Interviewer: The target is a bacterial cyclic nucleotide-binding protein, with this sequence: MNPAELFRQETGALHLAPGDSLFREGDKGDKMYVLLEGEMEILLGDFVLETVGQGALIGEMALIDKSPRTASAVAKTSCRLAEIDRRRFHFLVQQTPHFATHVMKTLADRLRQMNAVAAAR

The starting binder is: MKKKKDDEDDEDDEDEEEEAFEIFKKKLKNGKDGTYDDFLEVIEEMASPVNPKELLDWLKDLLKIYKKQFKKLAKEKKK

Co-folded model of the target and the binder:
């Protein structure tokens, strides 16, 4: 199940225009986001690490601690996002195991990409 | 016991999940691509859902590994 479908009835979706930052490297944040529509870039400084589309999880590291954001997230197109705080995240995992599986899949894909980038240097 | 088939099936499912997760976690720590799809397939095809508390703990473990490796990459790429 695409997690964007879990948030189809999201009434408080966040909207970004192309070029808007969802957050920047070094920002404090305690929420993650699910990209409901559009494309976003994940950046390390000026380096585009990843371009993500519908269903992507953004900022999920904030769920384990209060560390500053380790990357910037910038809209490439117009975007709609669901905001998920820690309480909502825990609830979704408990109520919707497919959400948890999707988070794991997303993390595995991102680690695959990081390994490929490291190997290409 | 008359539940040997049931015990064997239940026991195998749980052992497969924990084993797959530990292999997945180990390969993530070593930075090697591995059995990601196998692990996810096991979780998605389970006849009984994994305990939600266990899923949350697994997610927290994976997020910690991801964060550590991401920070290493970020330091290398900021040059």

Designer: Every structure and outcome here reflects how a predictive model sees the interface, and none is a laboratory measurement.

Interviewer: The first mutant changes binder Gly31 to Ala, Leu40 to Ala and Pro52 to Leu. What happens?

Designer: Predicted binding is reduced, so the starting design remains the parent sequence. There, loop residue Gly31 grazes target Asn115, Leu40 in helix 2 rests against target Lys105, and Pro52 in helix 3 meets target Gln94. The mutant has no reliable placement on the target, and no single substitution can be blamed.

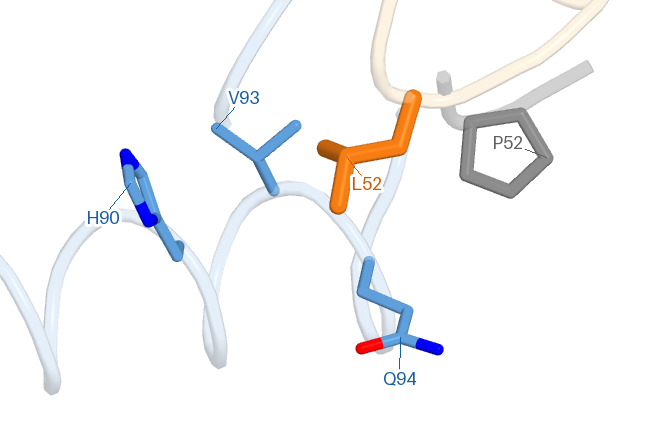
Binder Pro52 to Leu, with the old side chain gray, the new one orange, and target His90, Val93 and Gln94 blue. These views use one predicted model apiece and draw its polar contacts as dashes; the text follows the consensus of the predictions, so the two can differ.

Interviewer: What about Leu28 to Arg, Leu55 to Val and Ala74 to Thr?

Designer: They are expected to hurt, and are dropped. In the parent sequence, Leu28 touches target Leu111, Leu55 covers target Pro97, Ala100 and Met104, and Ala74 meets target Leu44. Adding charge or polarity and shortening a side chain may suit these nonpolar patches poorly, but the new contacts are too uncertain to tell.

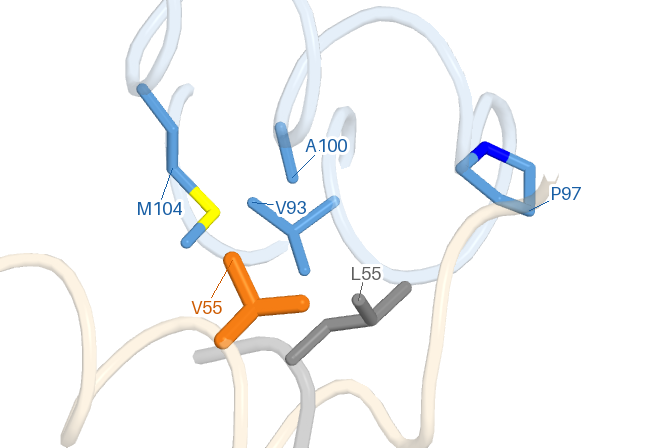
Binder Leu55 to Val, with target Val93, Pro97, Ala100 and Met104.

Interviewer: And Lys27 to Leu with Leu28 to Ala, both in helix 1?

Designer: The pair is predicted to stabilize the complex and enters the parent sequence. Lys27 has no consistent partner, whereas Leu27 lies against target Ala108 and Leu111 and makes a backbone hydrogen bond to target Asn115. Ala28 still touches Leu111. Binder Phe24 gains target Leu107 and Leu111, and binder Tyr36 gains target Asp109, although binder Leu55 leaves target Pro97. Together, the substitutions seem to seat helix 1 better on a hydrophobic surface.

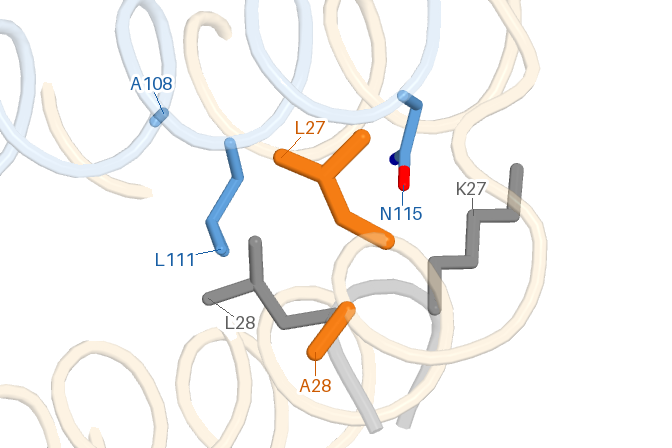
Binder Lys27 to Leu and Leu28 to Ala, with target Ala108, Leu111 and Asn115.

Interviewer: In helix 3, how do Lys71 to Leu and Lys78 to Phe fare?

Designer: Predicted binding is essentially unchanged, and neither is kept. Binder position 71 touches target Thr70 with either side chain. Position 78 gives up a salt bridge with target Glu25 and lays its new ring against target Leu44 and Phe47. The added packing may roughly offset the lost charge pair.

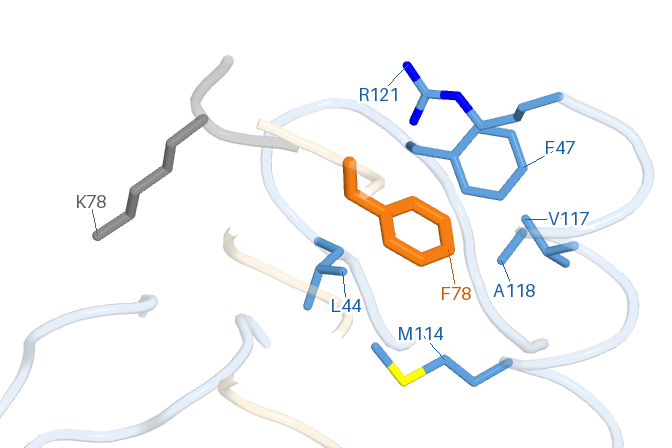
Binder Lys78 to Phe, with the old binder overlaid on the new pose near target Leu44, Phe47, Val117 and Arg121.

Interviewer: What comes of Lys53 to Asp with Ala74 to Lys?

Designer: The modelled interaction gets weaker, so the parent sequence stays. Asp53 just brushes target Gln94, where Lys53 has no regular contact. Lys74 keeps alanine's contact with target Leu44 and forms a salt bridge with target Glu25, but binder Lys78 loses its own bridge to that glutamate. Binder Leu55 and Leu59 also lose target Met104 and Ala100, respectively. A plausible reading is that the bridge merely changes hands while packing suffers.

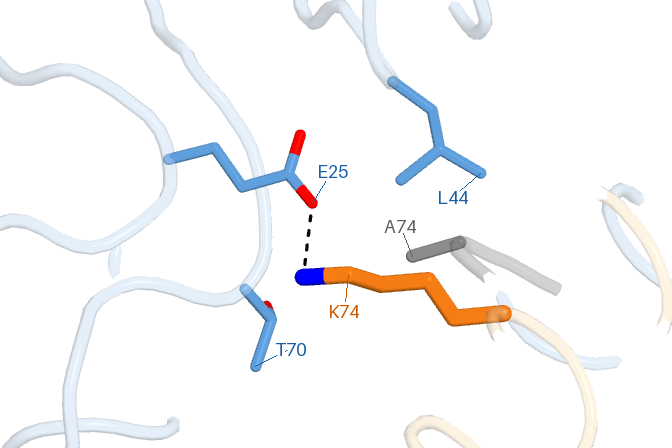
Binder Ala74 to Lys, with target Glu25, Leu44 and Thr70.

Interviewer: How about Phe39 to Val and Lys78 to Asn?

Designer: That mutant is much less likely to bind, by the model, and is discarded. Phe39 in helix 2 normally covers target Met104 and Ala108, while Lys78 pairs with target Glu25. Valine has less reach and asparagine has no charge, so both interactions could suffer, though no trustworthy bound structure emerges to show it.

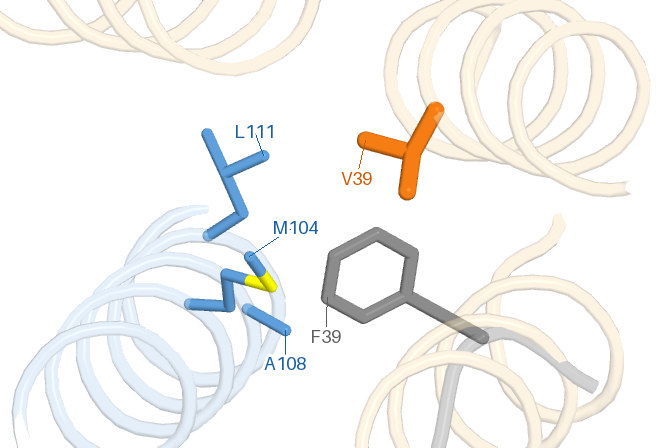
Binder Phe39 to Val, overlaid on the parent sequence's pose, with target Met104, Ala108 and Leu111.

Interviewer: What does Leu62 to Ala do alone?

Designer: It is expected to help, and is carried forward. Leu62 in helix 3 only skims target Met104 and Leu107, and alanine retains a light touch on Leu107. Binder Gly31 gains a backbone hydrogen bond to target Asn115. The smaller residue may let the helices settle differently, but the local contacts do not explain the improvement.

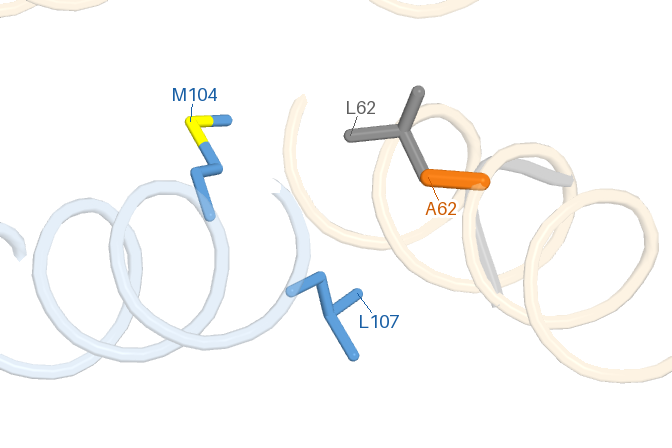
Binder Leu62 to Ala, with target Met104 and Leu107.

Interviewer: And Leu27 to Ala with Leu55 to Asp?

Designer: They are predicted to destabilize the complex greatly, and are rejected. In the parent sequence, Leu27 fits against target Ala108 and Leu111, and Leu55 against target Val93 and Ala100. The mutant cannot be positioned with confidence. Alanine presumably removes useful hydrophobic surface, while aspartate would put a charge where shedding water is costly.

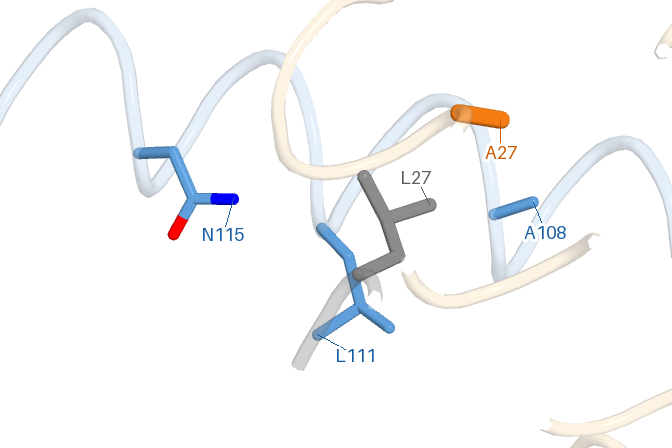
Binder Leu27 to Ala, overlaid on the parent sequence's pose, with target Ala108, Leu111 and Asn115.

Interviewer: What follows from Phe39 to Met and Leu73 to Gln?

Designer: Predicted binding is sharply reduced, so both are left behind. Methionine replaces the rigid ring over target Met104 and Ala108 with a flexible chain. Glutamine brings a polar amide to where binder Leu73 meets target Leu44 and Met114. Either could loosen the fit, but the mutant's arrangement is unresolved.

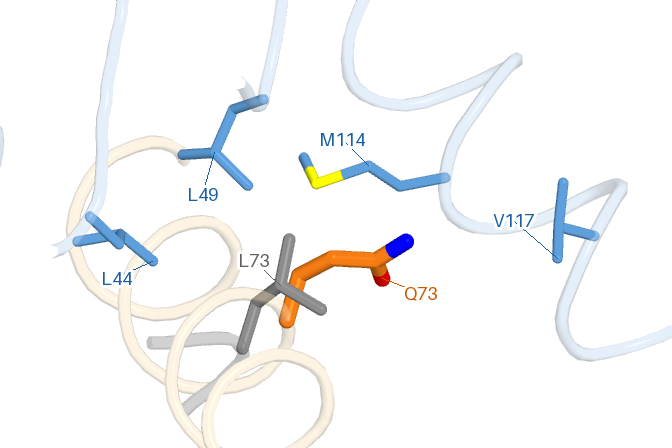
Binder Leu73 to Gln, with target Leu44, Leu49, Met114 and Val117.

Interviewer: Near the binder's C-terminus, what about Ala74 to Lys, Lys77 to His and Lys78 to Phe?

Designer: The modelled interaction gets stronger, and all three join the parent sequence. Where Ala74 only grazes target Leu44, Lys74 leans on it and bridges to target Glu25. Position 77 moves from target Phe47 to target Ala118 and Arg121, with a backbone hydrogen bond to the latter. Phe78 trades the Glu25 bridge for target Leu44, Phe47, Val117 and Arg121. Binder Gly31 loses its hydrogen bond, and binder Lys71 leaves target Thr70.

Lys74 and Phe78 each appear in an earlier mutant that brings no gain. Here they may be complementary, with lysine taking over the salt bridge while the ring adds packing, although His77 could also contribute.

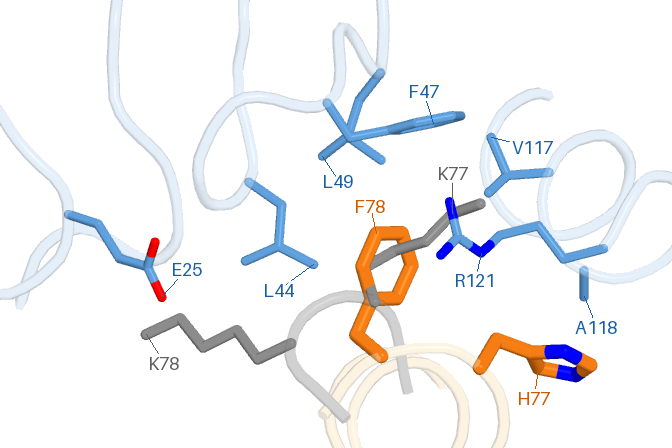
Binder Lys78 to Phe and Lys77 to His, with target Glu25, Leu44, Phe47, Val117, Ala118 and Arg121.

Interviewer: How do Phe24 to Met and Gln69 to Glu compare with that?

Designer: They are expected to hurt badly, and are not retained. Phe24 in helix 1 sits against target Leu107, Ala108 and Leu111, whereas methionine only skims target Met104, Leu107 and Ala108. Gln69 in helix 3 lies on target Leu111 and Met114, but glutamate scarcely reaches Leu111. Binder Leu27 loses Leu111 too, suggesting that packing around this target leucine loosens.

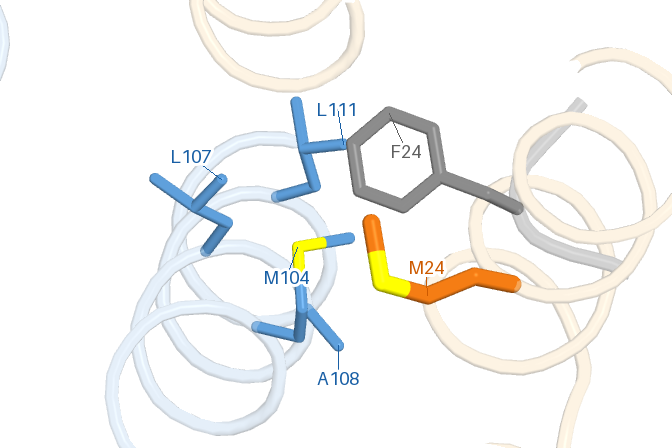
Binder Phe24 to Met, with target Met104, Leu107, Ala108 and Leu111.

Interviewer: What happens with Lys53 to Asp and Leu56 to Glu?

Designer: Predicted binding is improved, making this the parent sequence. Leu56, early in helix 3, touches target Phe89 and His90. Glutamate instead forms a salt bridge with target Arg86 and a hydrogen bond to His90. Position 53 goes from no lasting contact to brushing His90. Binder Pro52 gains target His90 and Val93, and binder Leu55 gains Val93. An acid seems to suit this basic, polar edge, though the two substitutions' effects are not separated.

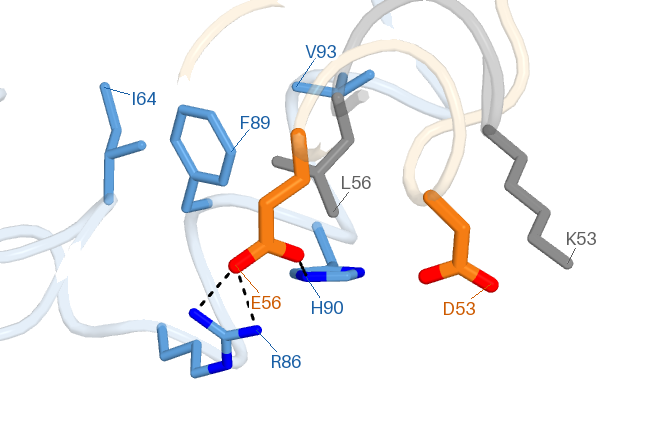
Binder Leu56 to Glu and Lys53 to Asp, with target Arg86, Phe89, His90 and Val93.

Interviewer: And Tyr36 to Arg, Ala47 to Leu and Leu59 to Lys?

Designer: The mutant is far less likely to bind, by the model, and is set aside. Its placement is uncertain, so only the old contacts offer clues. Tyr36 in helix 2 spans target Ala108, Asp109 and Arg112, the last of which might repel an arginine. Leu59 in helix 3 nestles among target Ile64, Val103 and Met104, probably a poor home for lysine's charge. Ala47, in a binder loop, has no regular partner.

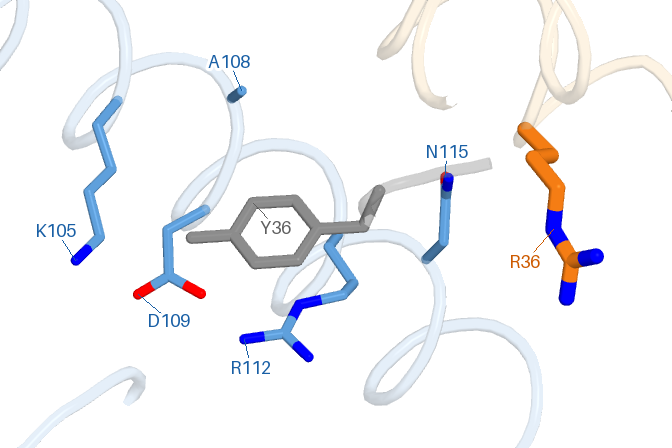
Binder Tyr36 to Arg, overlaid on the parent sequence's pose, with target Ala108, Asp109 and Arg112.

Interviewer: What about Leu40 to Asp, Ala47 to Met and Glu56 to Ile?

Designer: The modelled interaction gets much weaker, and the parent sequence stands. Asp40 loses leucine's contact with target Lys105 despite their opposite charges, so nonpolar packing along that lysine may matter more. Met47 just reaches target Pro97 and Thr101. Ile56 exchanges glutamate's polar bonds for packing against target Phe89, His90 and Val93. Binder Leu27 also loses its hold on target Ala108, Leu111 and Asn115, so the disturbance extends beyond the substituted sites.

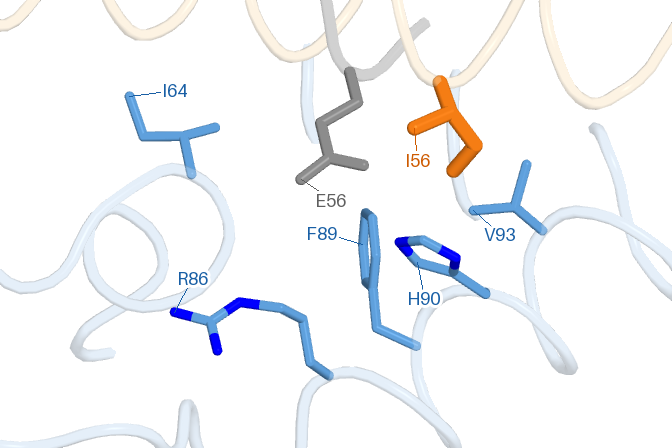
Binder Glu56 to Ile, with target Arg86, Phe89, His90 and Val93.

Interviewer: How does Asp33 to Lys with Leu63 to Ile turn out?

Designer: Predicted binding stays about level, and neither is adopted. Asp33 in helix 2 forms a salt bridge with target Arg112, which lysine hardly contacts. Ile63 in helix 3 keeps target Met61, Ile64 and Leu107 but loses target Asp65. Binder Tyr36 gains a hydrogen bond to target Asp109, so the bridge may be dispensable or compensated.

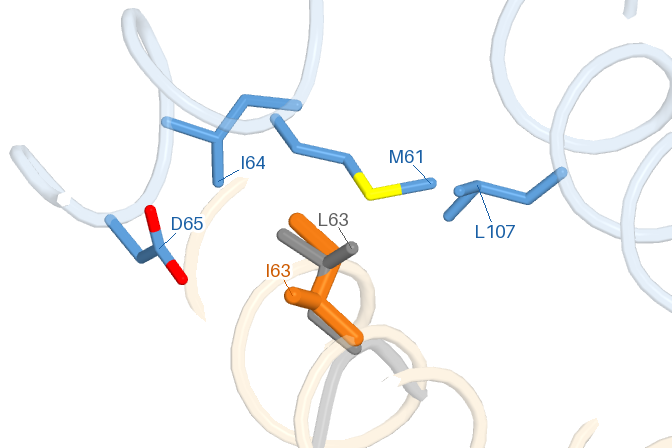
Binder Leu63 to Ile, with target Met61, Ile64, Asp65 and Leu107.

Interviewer: What does Gln69 to Glu do by itself?

Designer: It is predicted to destabilize the complex severely, so glutamine stays. Glutamate still touches target Leu111 but loses target Met114. Binder Leu27 loses Leu111 and its hydrogen bond to target Asn115, and gains elsewhere, such as a hydrogen bond from binder Asp53 to target Gln94, do not compensate. Since glutamine and glutamate are nearly the same shape, the likely problem is charge beside a hydrophobic patch. This could also account for the earlier result with Phe24 to Met, whose own cost remains unknown.

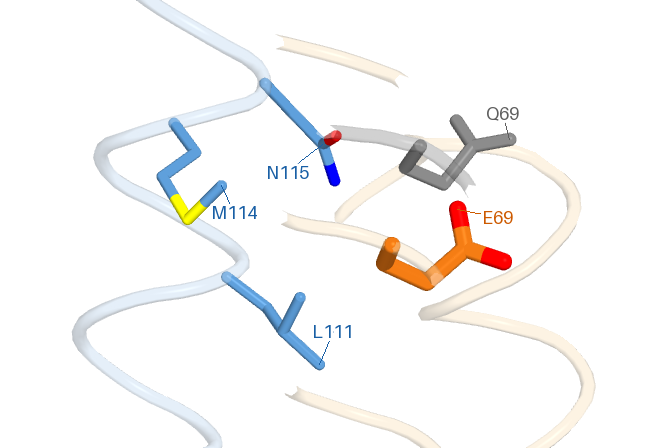
Binder Gln69 to Glu, with target Leu111, Met114 and Asn115.

Interviewer: And Gly31 to Ala with Leu63 to Ile?

Designer: Predicted binding is greatly reduced, with no dependable bound arrangement, and neither is kept. In the parent sequence, Gly31 lightly touches target Arg112 and Asn115, and Leu63 meets target Met61, Ile64, Asp65 and Leu107. Because Ile63 is tolerated alongside Lys33, suspicion falls on Ala31, which also appears in the weakened first mutant. The loop may need glycine's small size or backbone freedom, though that substitution is never seen alone.

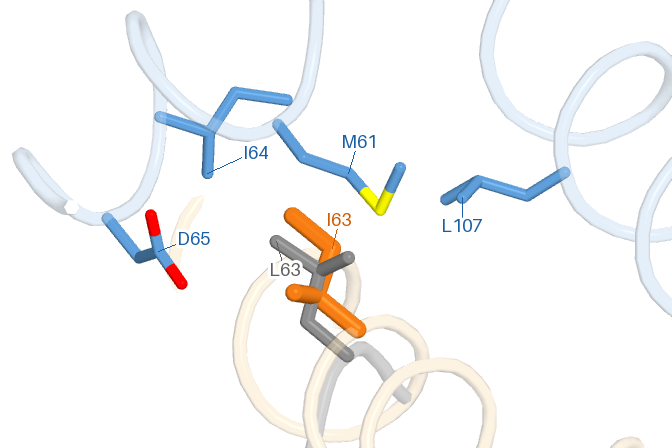
Binder Leu63 to Ile in this mutant, with target Met61, Ile64, Asp65 and Leu107.

Interviewer: Which design is best overall?

Designer: It is the current parent sequence: MKKKKDDEDDEDDEDEEEEAFEIFKKLAKNGKDGTYDDFLEVIEEMASPVNPDELEDWLKDALKIYKKQFKKLKKEHFK

It carries Lys27 to Leu, Leu28 to Ala, Lys53 to Asp, Leu56 to Glu, Leu62 to Ala, Ala74 to Lys, Lys77 to His and Lys78 to Phe. Its predicted binding is greatly improved over the start, and its interface is modelled with confidence.

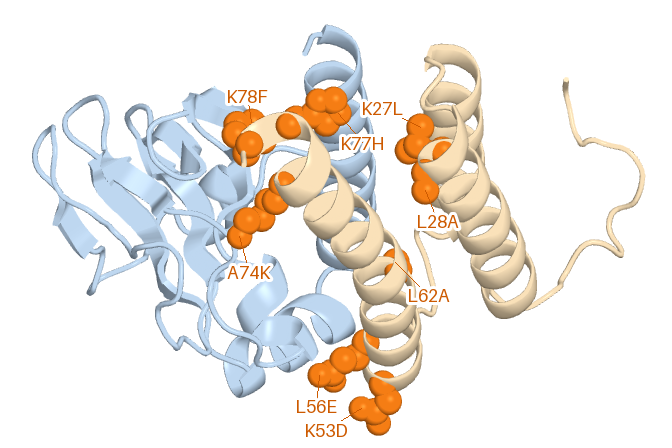
The whole final complex, with the target pale blue, the binder pale orange, and side chains that differ from the start as orange spheres.

Interviewer: What does this target want from a binder?

Designer: The predictions favor broad hydrophobic coverage of the target helix bearing Met104, Leu107, Ala108, Leu111 and Met114. The binder covers that helix and its surroundings with aromatic rings at 24, 36, 39, 66 and 70 and aliphatic side chains at 27, 40, 43, 55, 59, 63 and 73, though some of these are supported by contacts alone.

At the edges, they favor complementary charges: binder Glu56 facing target Arg86 and His90, and binder Lys74 facing target Glu25, accompanied by His77 and by Phe78 against target Leu44 and Phe47. Small residues appear to suit binder positions 28, 31 and 62.

The clearest thing to avoid is a negative charge at binder position 69, where neutral glutamine is preferred. With less certainty, since those substitutions come in groups, the predictions also favor keeping charge out of binder positions 40, 55 and 59, preserving bulk at 27 and 39, and leaving glycine at 31.